The target is a HEPN domain-containing protein from an Erysipelotrichia bacterium.

Target sequence: MLYNEIEEAYYAGINAQNALNEALYYLEQAKDLGILDITGGKLIISLSKYKSIEKANKYIDDFIYSMKSFSKELLDVKLQGNFKIEISNFLRITDIYFDQLASDTIVQKKIFDSLRIAQELKPKVDRIVMKLKELSGI

Starting antibody Fv, with heavy (HC) and light (LC) chains each numbered sequentially: VH: QVQLQETGGGLVQPGASMKLSCKASGFTFTDHKIYWVRQRPGQGLEWVAWIRGGSSSLDYNDKVKGRATITRDTSSNTAYLQMSSLTSEDTAVYYCARNYRGLDYWGQGTTVTVSS VL: DIVLTQTPLTLPVSPGQRATISCRASQSVYNAAGNQLQWYQQKPGQPPKLLVYWATRLQSGVPARFSGSGSGTDFTLTIHPVEPEDFATYFCQQGLRYRATFGGGTKLEIK

In silico complex, binder last:
């Protein structure tokens, strides 16, 4: 029985979920205020609005950090069956995505890629967190 | 009942190495982190390192990184702390402790004295 | 590393009175599991004993006269009423990212 490791992974997952939701909420608010524009699959941010860029980077950094921490906790949980396969696929996908983000040298592209990745990861994080909660008995 | 027992302390010369053992019983070793925490004479508590019983996940206090090695043997439910290049600043009681929502069980400690 | 500052260094009290010990963190110790702040009791020649975890949760077997409070950076351990066996040194500890740091300790002394 792995209550402690599952419990730690669950709370790391909640922390990642919160950081992910904060990032998505900020980007949605910035779109509504006209600070960000996504046109034709491109994200356009005025470079003269450095505070908006700095704020977006802070949320992205928190998201990336929280997701890496969650991934480390997931590696330490002994799982079996279909959930182990789900976790393994999740970890593989997150490794690919974060390698992509590490290679982004253009600020606007990094923000766009981070938003797309956060949107794609949200349902996966939500499902894994729900299953970890069920397994932990919390 | 959860028990932790440290061994391996004693008198060592400056520049020497030591290896401490933490034998655990009464719980599933592979489900928890084991911490090493030390207490210098007349001073407070200082975290040294931790290792997960069930994986290779570990971490060190920056003050000992490069000269400390934490390991474990799941077949004997034992964690080990090895430190090299010992100085008088390493003189302390060394505790191992289980982590579960805090350091909830501690051993009695083993004293390491580095003579100047 | 997160620095924990405990006050007072020494706290003289009489049995039956209330003791209040403060722990201030250099940055927030809050995460999804709550405030990662623990309190320990240590008597001479003994290992520390966990009293409170996650700022407010009383460890099993710890008397109800112990309580923890606070959030973020400011935390308090309260002992009421103080019993003769409570004269000891008390440490706070944060566990954020599993990188534990400890406060300097508060010695609870008989007045």
């Amino acid at each position: 029985m792995l209550y402690n490791e599952i419990e730690e992974a669950y709370y790391a997952g909640i922390n990642a979920q919160n950081a992910l939701n904060e990032a998505l909420y900020y980007l949605e608010q910035a779109k509504d205020l006209g600070i960000l524009d996504i046109t034709g699959g491109k994200l356009i941010i005025s470079l003269s609005k450095y505070k908006s860029i700095e704020k977006a980077n802070k949320y992205i950094d928190d998201f990336i950090y929280s997701m890496k921490s969650f991934s480390k906790e997931l590696l330490d949980v002994k799982l079996q069956g279909n959930f182990k396969i789900e976790i393994s696929n999740f970890l593989r996908i997150t490794d690919i995505y974060f390698d992509q983000l590490a290679s982004d040298t253009i600020v606007q592209k990094k923000i766009f890629d981070s938003l797309r990745i956060a949107q794609e990861l949200k349902p996966k994080v939500d499902r894994i967190v729900m299953k970890l909660k069920e397994l932990s008995g919390i | 009942q959860v028990q932790l027992q440290e061994t391996g302390g004693g008198l060592v010369q400056p520049g020497a190495s030591m290896k401490l053992s933490c034998k655990a019983s009464g719980f599933t070793f592979t489900d928890h982190k084991i911490y090493w925490v030390r207490q210098r004479p007349g001073q407070g508590l200082e975290w040294v390192a931790w290792i997960r019983g069930g994986s290779s996940s570990l971490d060190y206090n920056d003050k000992v990184k490069g000269r400390a090695t934490i390991t474990r043997d799941t077949s004997s439910n034992t964690a080990y702390l090895q430190m090299s290049s010992l100085t008088s600043e390493d003189t302390a009681v060394y505790y191992c402790a289980r982590n579960y929502r805090g350091l909830d069980y501690w051993g009695q400690g083993t004293t390491v004295t580095v003579s100047s | 590393d997160i620095v924990l500052t405990q006050t007072p260094l020494t706290l003289p009290v009489s049995p039956g009175q209330r003791a209040t010990i403060s722990c201030r963190a250099s940055q927030s110790v809050y995460n999804a599991a709550g405030n990662q702040l623990q309190w320990y009791q240590q008597k001479p020649g003994q290992p520390p004993k966990l009293l409170v975890y996650w700022a407010t949760r009383l460890q099993s077997g710890v008397p109800a006269r112990f309580s923890g409070s606070g959030s973020g950076t400011d935390f308090t351990l309260t002992i009421h009423p103080v019993e003769p066996e409570d004269f000891a040194t008390y440490f706070c500890q944060q566990g954020l990212r599993y990188r534990a740091t400890f406060g300097g300790g508060t010695k609870l002394e008989i007045k």

All structures and binding effects here are computational predictions, not experimental measurements.

Round 1. Is LC Y30->I / LC R57->T predicted to damage binding to the target?

Result: It is; predicted binding suffers badly, and the starting design remains the parent sequence. Neither LC Y30 in CDR-L1 nor LC R57 in CDR-L2 has a steady target contact, yet the variant cannot be placed reliably on the target. The contacts do not explain this.

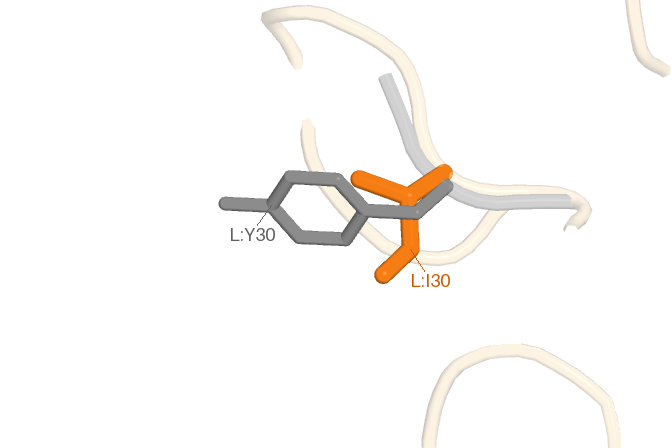
LC Y30->I overlaid on the parent pose, with the old side chain gray, the new one orange, and no target residue (blue in these close-ups) near enough to draw. In every panel, a dashed line is a polar contact in that particular model; the text goes by what most predictions agree on, which may be fewer bonds.

Round 2. What is the predicted binding consequence of HC K33->R / LC Y30->I / LC R57->T?

Result: Decline, and a steep one. HC K33 in CDR-H1 forms a salt bridge with target E8, and arginine keeps that positive charge. The variant has no dependable pose, but the two LC mutations already do this by themselves, so the arginine cannot be judged.

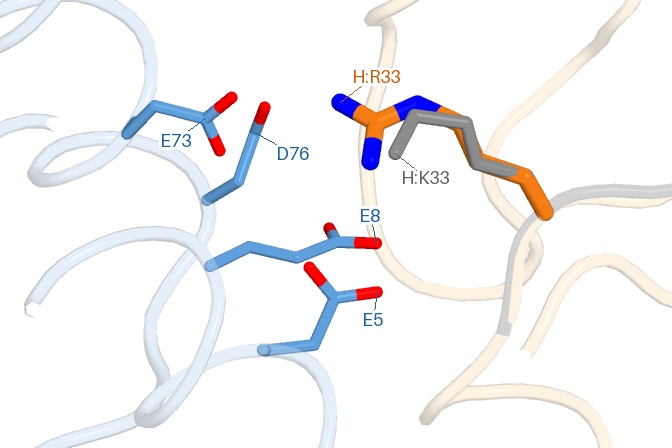
HC K33->R overlaid on the parent pose, near target E5, E8, E73 and D76.

Round 3. Does HC S57->K / HC Y100->T / LC Y98->R make the modelled binder stickier?

Result: No, far less sticky in the model, with no convincing pose. In the parent, HC S57 (CDR-H2) hydrogen-bonds to target D76 and HC Y100 (CDR-H3) rests against target N4. LC Y98 (CDR-L3) lies against target E8 and E73 and hydrogen-bonds to the latter. Added positive charge might suit this acidic surface, but perhaps not at the price of both aromatic rings.

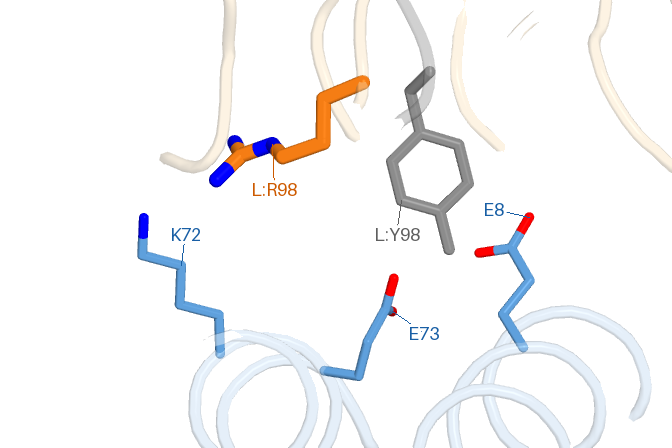
LC Y98->R overlaid on the parent pose, near target E8, K72 and E73.

Round 4. Is the HC K33->R / LC Y30->I variant expected to enhance binding?

Result: No, it sharply reduces predicted binding. Keeping the original LC R57 does not rescue the round 2 variant. The pose stays uncertain, so whether HC R33 inherits the salt bridge to target E8 is unknown.

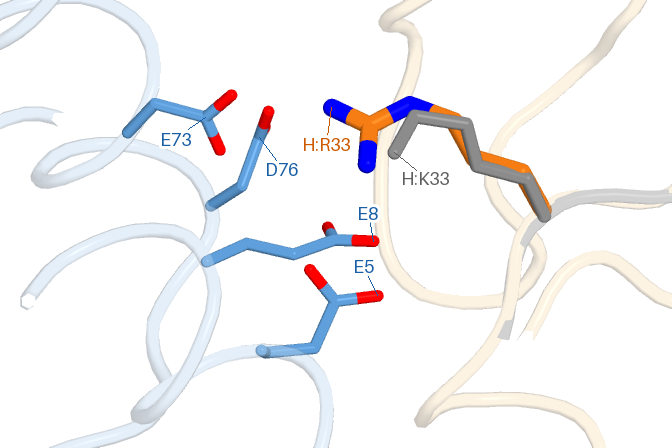
HC K33->R overlaid on the parent pose, beside target E5, E8, E73 and D76.

Round 5. Is HC T30->S / HC R52->N / HC G54->I a favourable change for predicted binding?

Result: No, strongly unfavourable, and no clear pose emerges. HC R52 in CDR-H2 forms salt bridges with target E5, E8, E73 and D76. Short, neutral asparagine cannot offset that clustered charge, making it the likeliest cause. However, HC T30 (CDR-H1) hydrogen-bonds to target K78 and HC G54 (CDR-H2) grazes it, so those mutations may contribute.

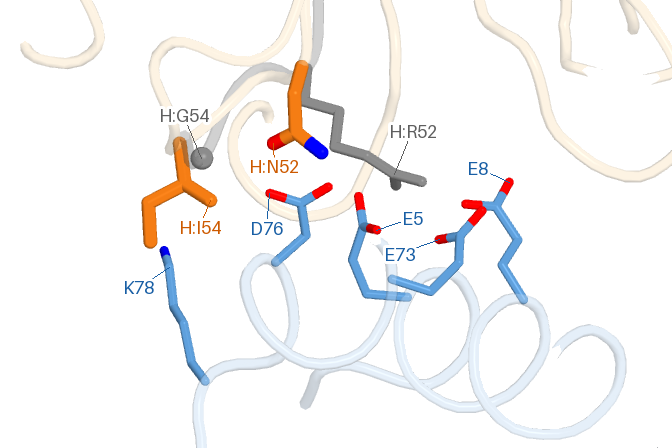
HC R52->N and HC G54->I overlaid on the parent pose, with target E5, E8, E73, D76 and K78.

Round 6. Is HC S55->P / HC Y100->T / LC A33->G predicted to damage binding?

Result: It is; predicted binding suffers heavily and the placement becomes unreliable. Proline lacks the hydroxyl of HC S55 (CDR-H2), a residue that hydrogen-bonds to target D76. Threonine offers target N4 less surface than HC Y100 does, and glycine removes the methyl that LC A33 (CDR-L1) sets against target Y11. Any of these losses could matter.

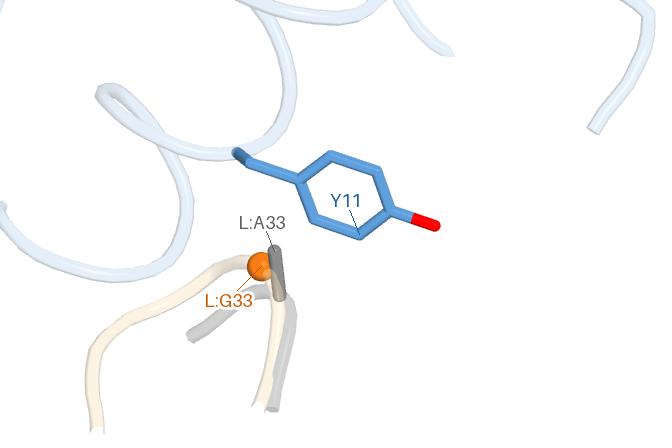
LC A33->G overlaid on the parent pose, next to target Y11.

Round 7. What is the predicted binding consequence of HC K33->R / LC R57->T?

Result: Decline, again large, with the pose unresolved. LC Y30 is intact this time, so its mutation cannot account for all the earlier setbacks. The charge facing target E8 is preserved and LC R57 has no steady contact to lose, leaving the cause unclear.

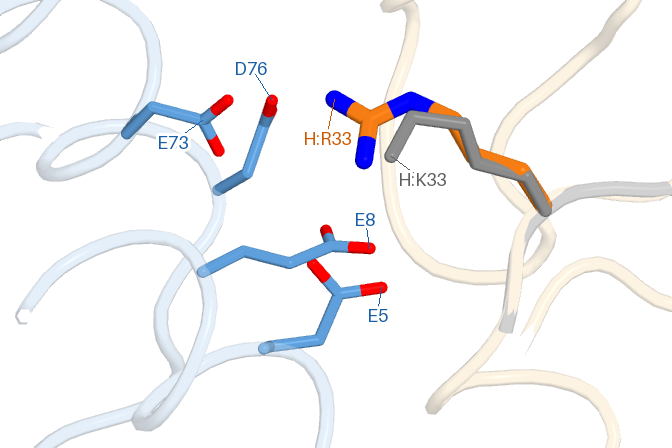
HC K33->R overlaid on the parent pose, among target E5, E8, E73 and D76.

Round 8. Does HC G102->A / LC R57->T make the modelled binder stickier?

Result: No, much less sticky by prediction, and the model cannot settle on a pose. Alanine adds a methyl and restricts the backbone at HC 102 in CDR-H3. Neither original residue touches the target consistently, so the contacts offer no explanation.

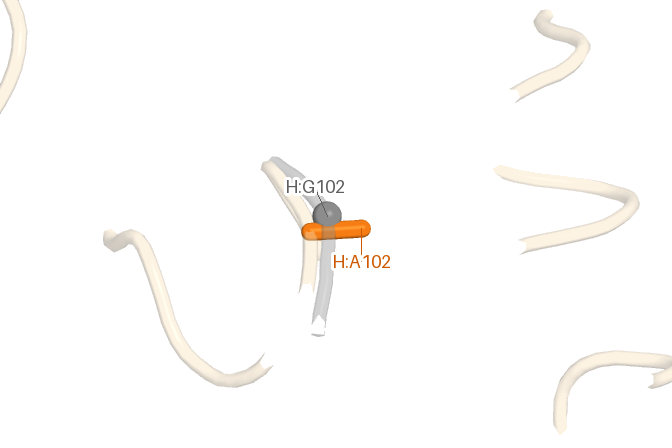
HC G102->A overlaid on the parent pose, with no target residue close enough to draw.

Round 9. Is the HC R52->T / HC R101->Q / LC R97->E variant expected to enhance binding?

Result: No, it greatly reduces predicted binding and leaves no trustworthy pose. HC R52 serves the acidic cluster, HC R101 (CDR-H3) forms a salt bridge with target E7, and LC R97 (CDR-L3) lies against and hydrogen-bonds to target Y65. Removing these arginines while adding a glutamate probably spoils the charge match.

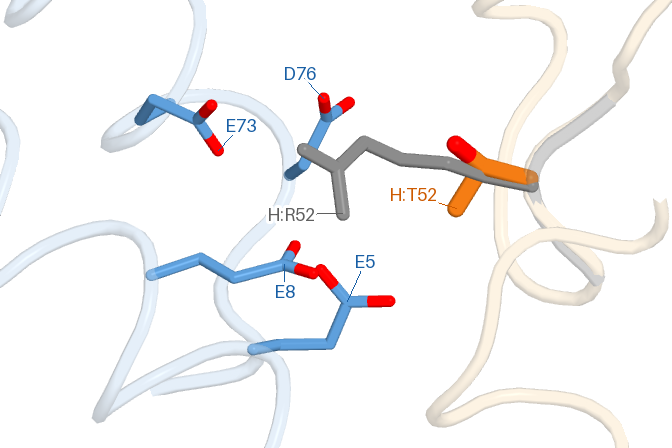
HC R52->T overlaid on the parent pose, near target E5, E8, E73 and D76.

Round 10. Is HC L58->T / HC G102->A a favourable change for predicted binding?

Result: Yes, plainly favourable in the prediction, and this variant becomes the parent sequence. Neither HC 58 in CDR-H2 nor HC 102 holds a steady target contact before or after, and HC H32 even loses its close fit against target N4. The benefit may be indirect, perhaps through loop shape, and cannot be assigned to either mutation. HC G102->A fares very differently here than with its round 8 partner.

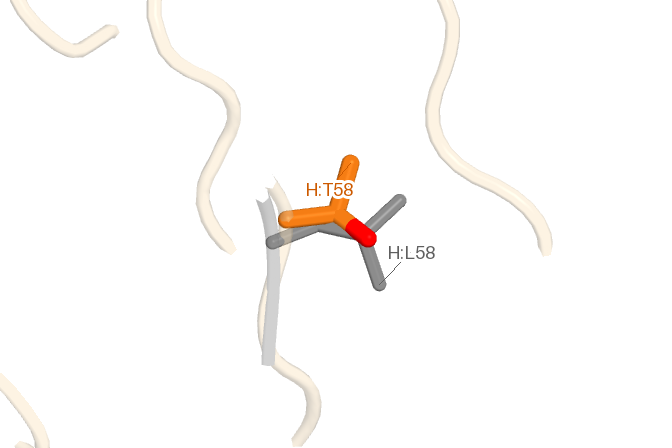
HC L58->T, with no target residue close enough to draw.

Round 11. Is HC H32->F / HC Y100->G / LC A100->P predicted to damage binding?

Result: It is; predicted binding suffers severely, with no credible placement. HC H32 (CDR-H1) only brushes target N4 and E5, and LC A100 (CDR-L3) has no steady contact. Glycine strips away the HC Y100 ring that covers target N4, a plausible cause, though proline could also distort CDR-L3.

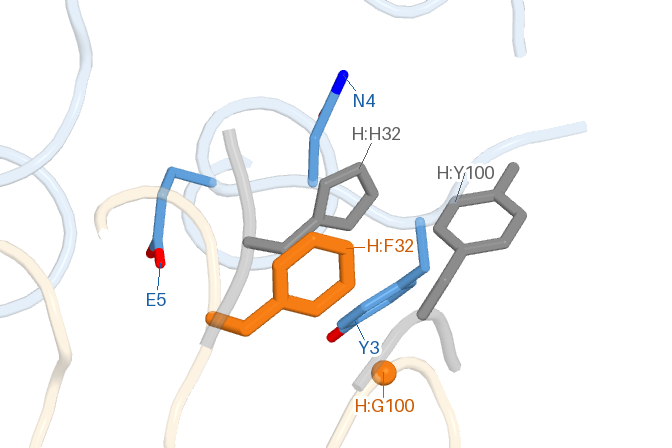
HC Y100->G and HC H32->F, with target Y3, N4 and E5.

Round 12. What is the predicted binding consequence of HC N99->S / LC W54->D?

Result: Decline, by a wide margin, and the pose is in doubt. HC N99 (CDR-H3) hydrogen-bonds to target N4 through its backbone, which serine could in principle also do. LC W54 (CDR-L2) lightly touches target E7 and Y11. Aspartate there removes a large ring and may repel that glutamate.

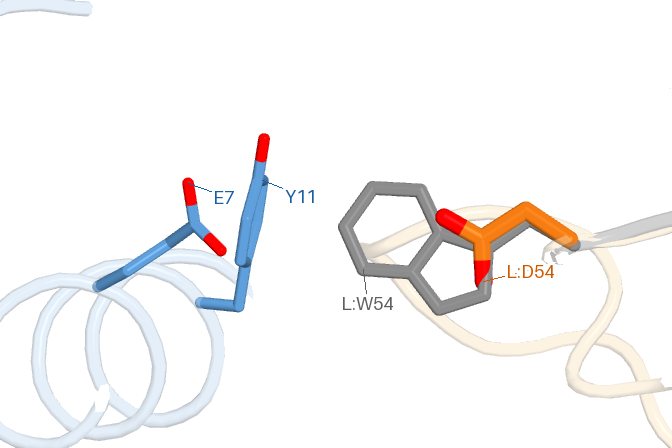
LC W54->D overlaid on the parent pose, near target E7 and Y11.

Round 13. Does HC R52->V / LC R97->Q / LC Y98->H make the modelled binder stickier?

Result: No, far less sticky in the model, without a firm pose. Valine cannot form the salt bridges of HC R52. Glutamine and histidine can still hydrogen-bond, but may be too short to replace LC R97 at target Y65 and LC Y98 at target E73.

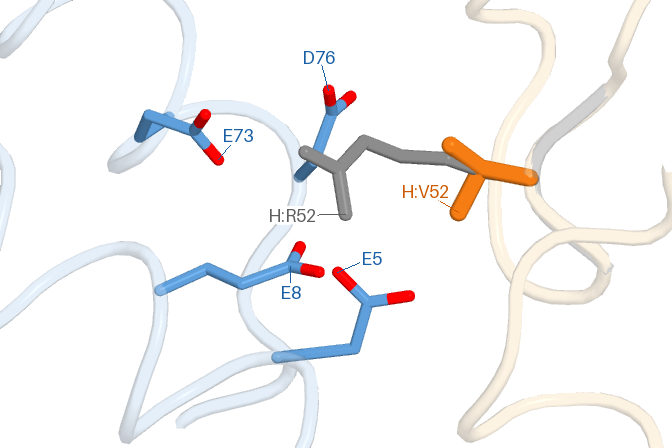
HC R52->V overlaid on the parent pose, near target E5, E8, E73 and D76.

Round 14. Is the HC R52->T / HC R101->H / LC A33->W variant expected to enhance binding?

Result: No, it reduces predicted binding drastically, and no reliable pose is found. Threonine and mostly neutral histidine probably forfeit the salt bridges to the acidic cluster and target E7. Tryptophan may also crowd target Y11, where LC A33 fits with just a methyl.

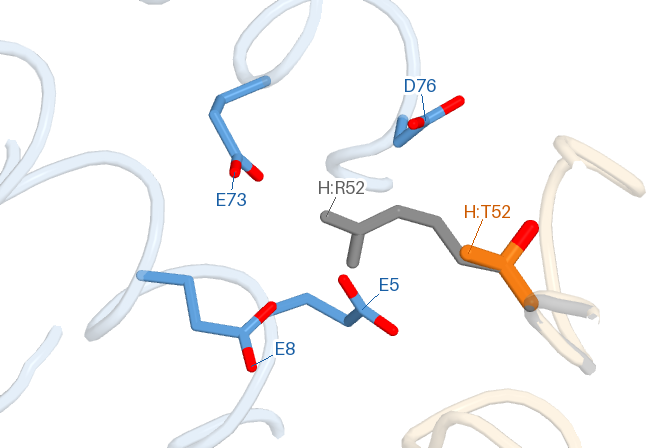
HC R52->T overlaid on the parent pose, beside target E5, E8, E73 and D76.

Round 15. Is HC K33->R / LC N31->D / LC R57->T a favourable change for predicted binding?

Result: Yes, strongly favourable in the prediction, and this variant becomes the parent sequence. Where HC K33 paired only with target E8, the arginine's broad charged group bridges both E8 and E73. LC D31 (CDR-L1) just reaches target N15, where the asparagine had no steady contact, while LC T57 still has none.

Elsewhere, HC D31 gains contact with target N4 and hydrogen bonds to the backbone of target N4 and E5. HC R52 gives up its salt bridge to target E8 and its packing against E5, and HC S57 loses its bond to target D76.

Sharing the acidic cluster between HC R33 and HC R52 may help. Yet HC K33->R / LC R57->T does poorly in round 7, so the gain appears to depend on LC N31->D, the round 10 mutations, or both.

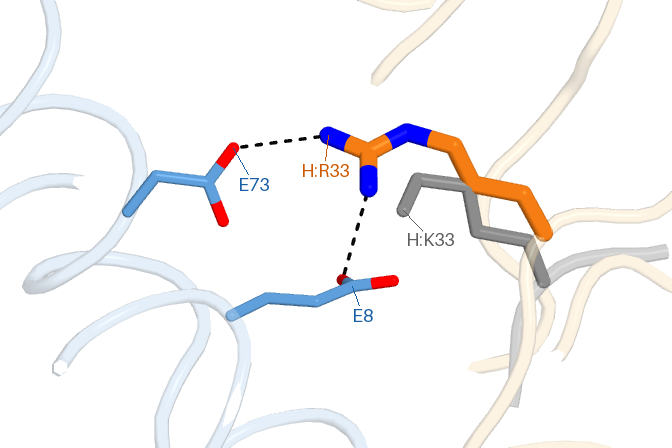
HC K33->R, with target E8 and E73.

Round 16. Is HC Y100->Q / LC A32->S / LC W54->Y predicted to damage binding?

Result: It is; predicted binding suffers greatly, the pose becomes uncertain, and the parent stays. LC A32 (CDR-L1) nestles against target Y11, I14 and N15, with a backbone hydrogen bond to N15, and serine makes this small spot more polar. Tyrosine may cover target Y11 less fully than LC W54 does, while glutamine removes the HC Y100 ring from target N4.

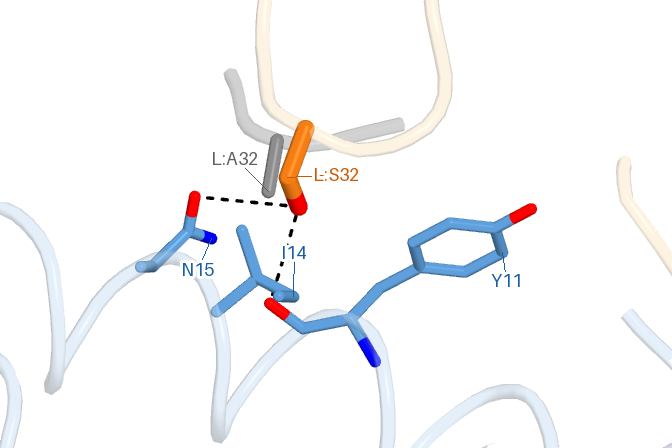
LC A32->S, with target Y11, I14 and N15.

The best design overall is the round 15 variant, carrying HC K33->R / HC L58->T / HC G102->A / LC N31->D / LC R57->T. It is predicted to bind far better than the start, with moderate confidence in its interface.

Final sequence: VH: QVQLQETGGGLVQPGASMKLSCKASGFTFTDHRIYWVRQRPGQGLEWVAWIRGGSSSTDYNDKVKGRATITRDTSSNTAYLQMSSLTSEDTAVYYCARNYRALDYWGQGTTVTVSS VL: DIVLTQTPLTLPVSPGQRATISCRASQSVYDAAGNQLQWYQQKPGQPPKLLVYWATTLQSGVPARFSGSGSGTDFTLTIHPVEPEDFATYFCQQGLRYRATFGGGTKLEIK

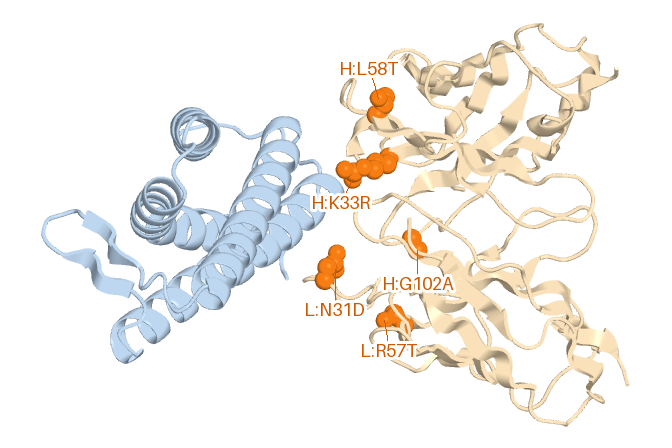
The whole final complex, with the target pale blue, the binder pale orange and the side chains that differ from the start as orange spheres.

The predictions favour long, positive side chains facing the target's acidic helices: HC R33 for E8 and E73, HC R52 for E5, E73 and D76, and HC R101 for E7. Small, polar HC S55 adds a hydrogen bond to target D76.

Around these, the favoured design sets HC D31, HC H32 and aromatic HC Y100 against target N4. It meets the target's Y11, I14 and N15 patch with small LC A32 and LC A33, plus the LC W54 ring at Y11. LC R97 hydrogen-bonds to target Y65, and the LC Y98 ring lies against target E8.

The predictions argue against neutralising the interface arginines, replacing the contacting aromatic rings, or changing the size of the LC alanines near target Y11. Because every round combines mutations, these preferences are inferences, and a mutation that does poorly in one combination can belong to a better design in another.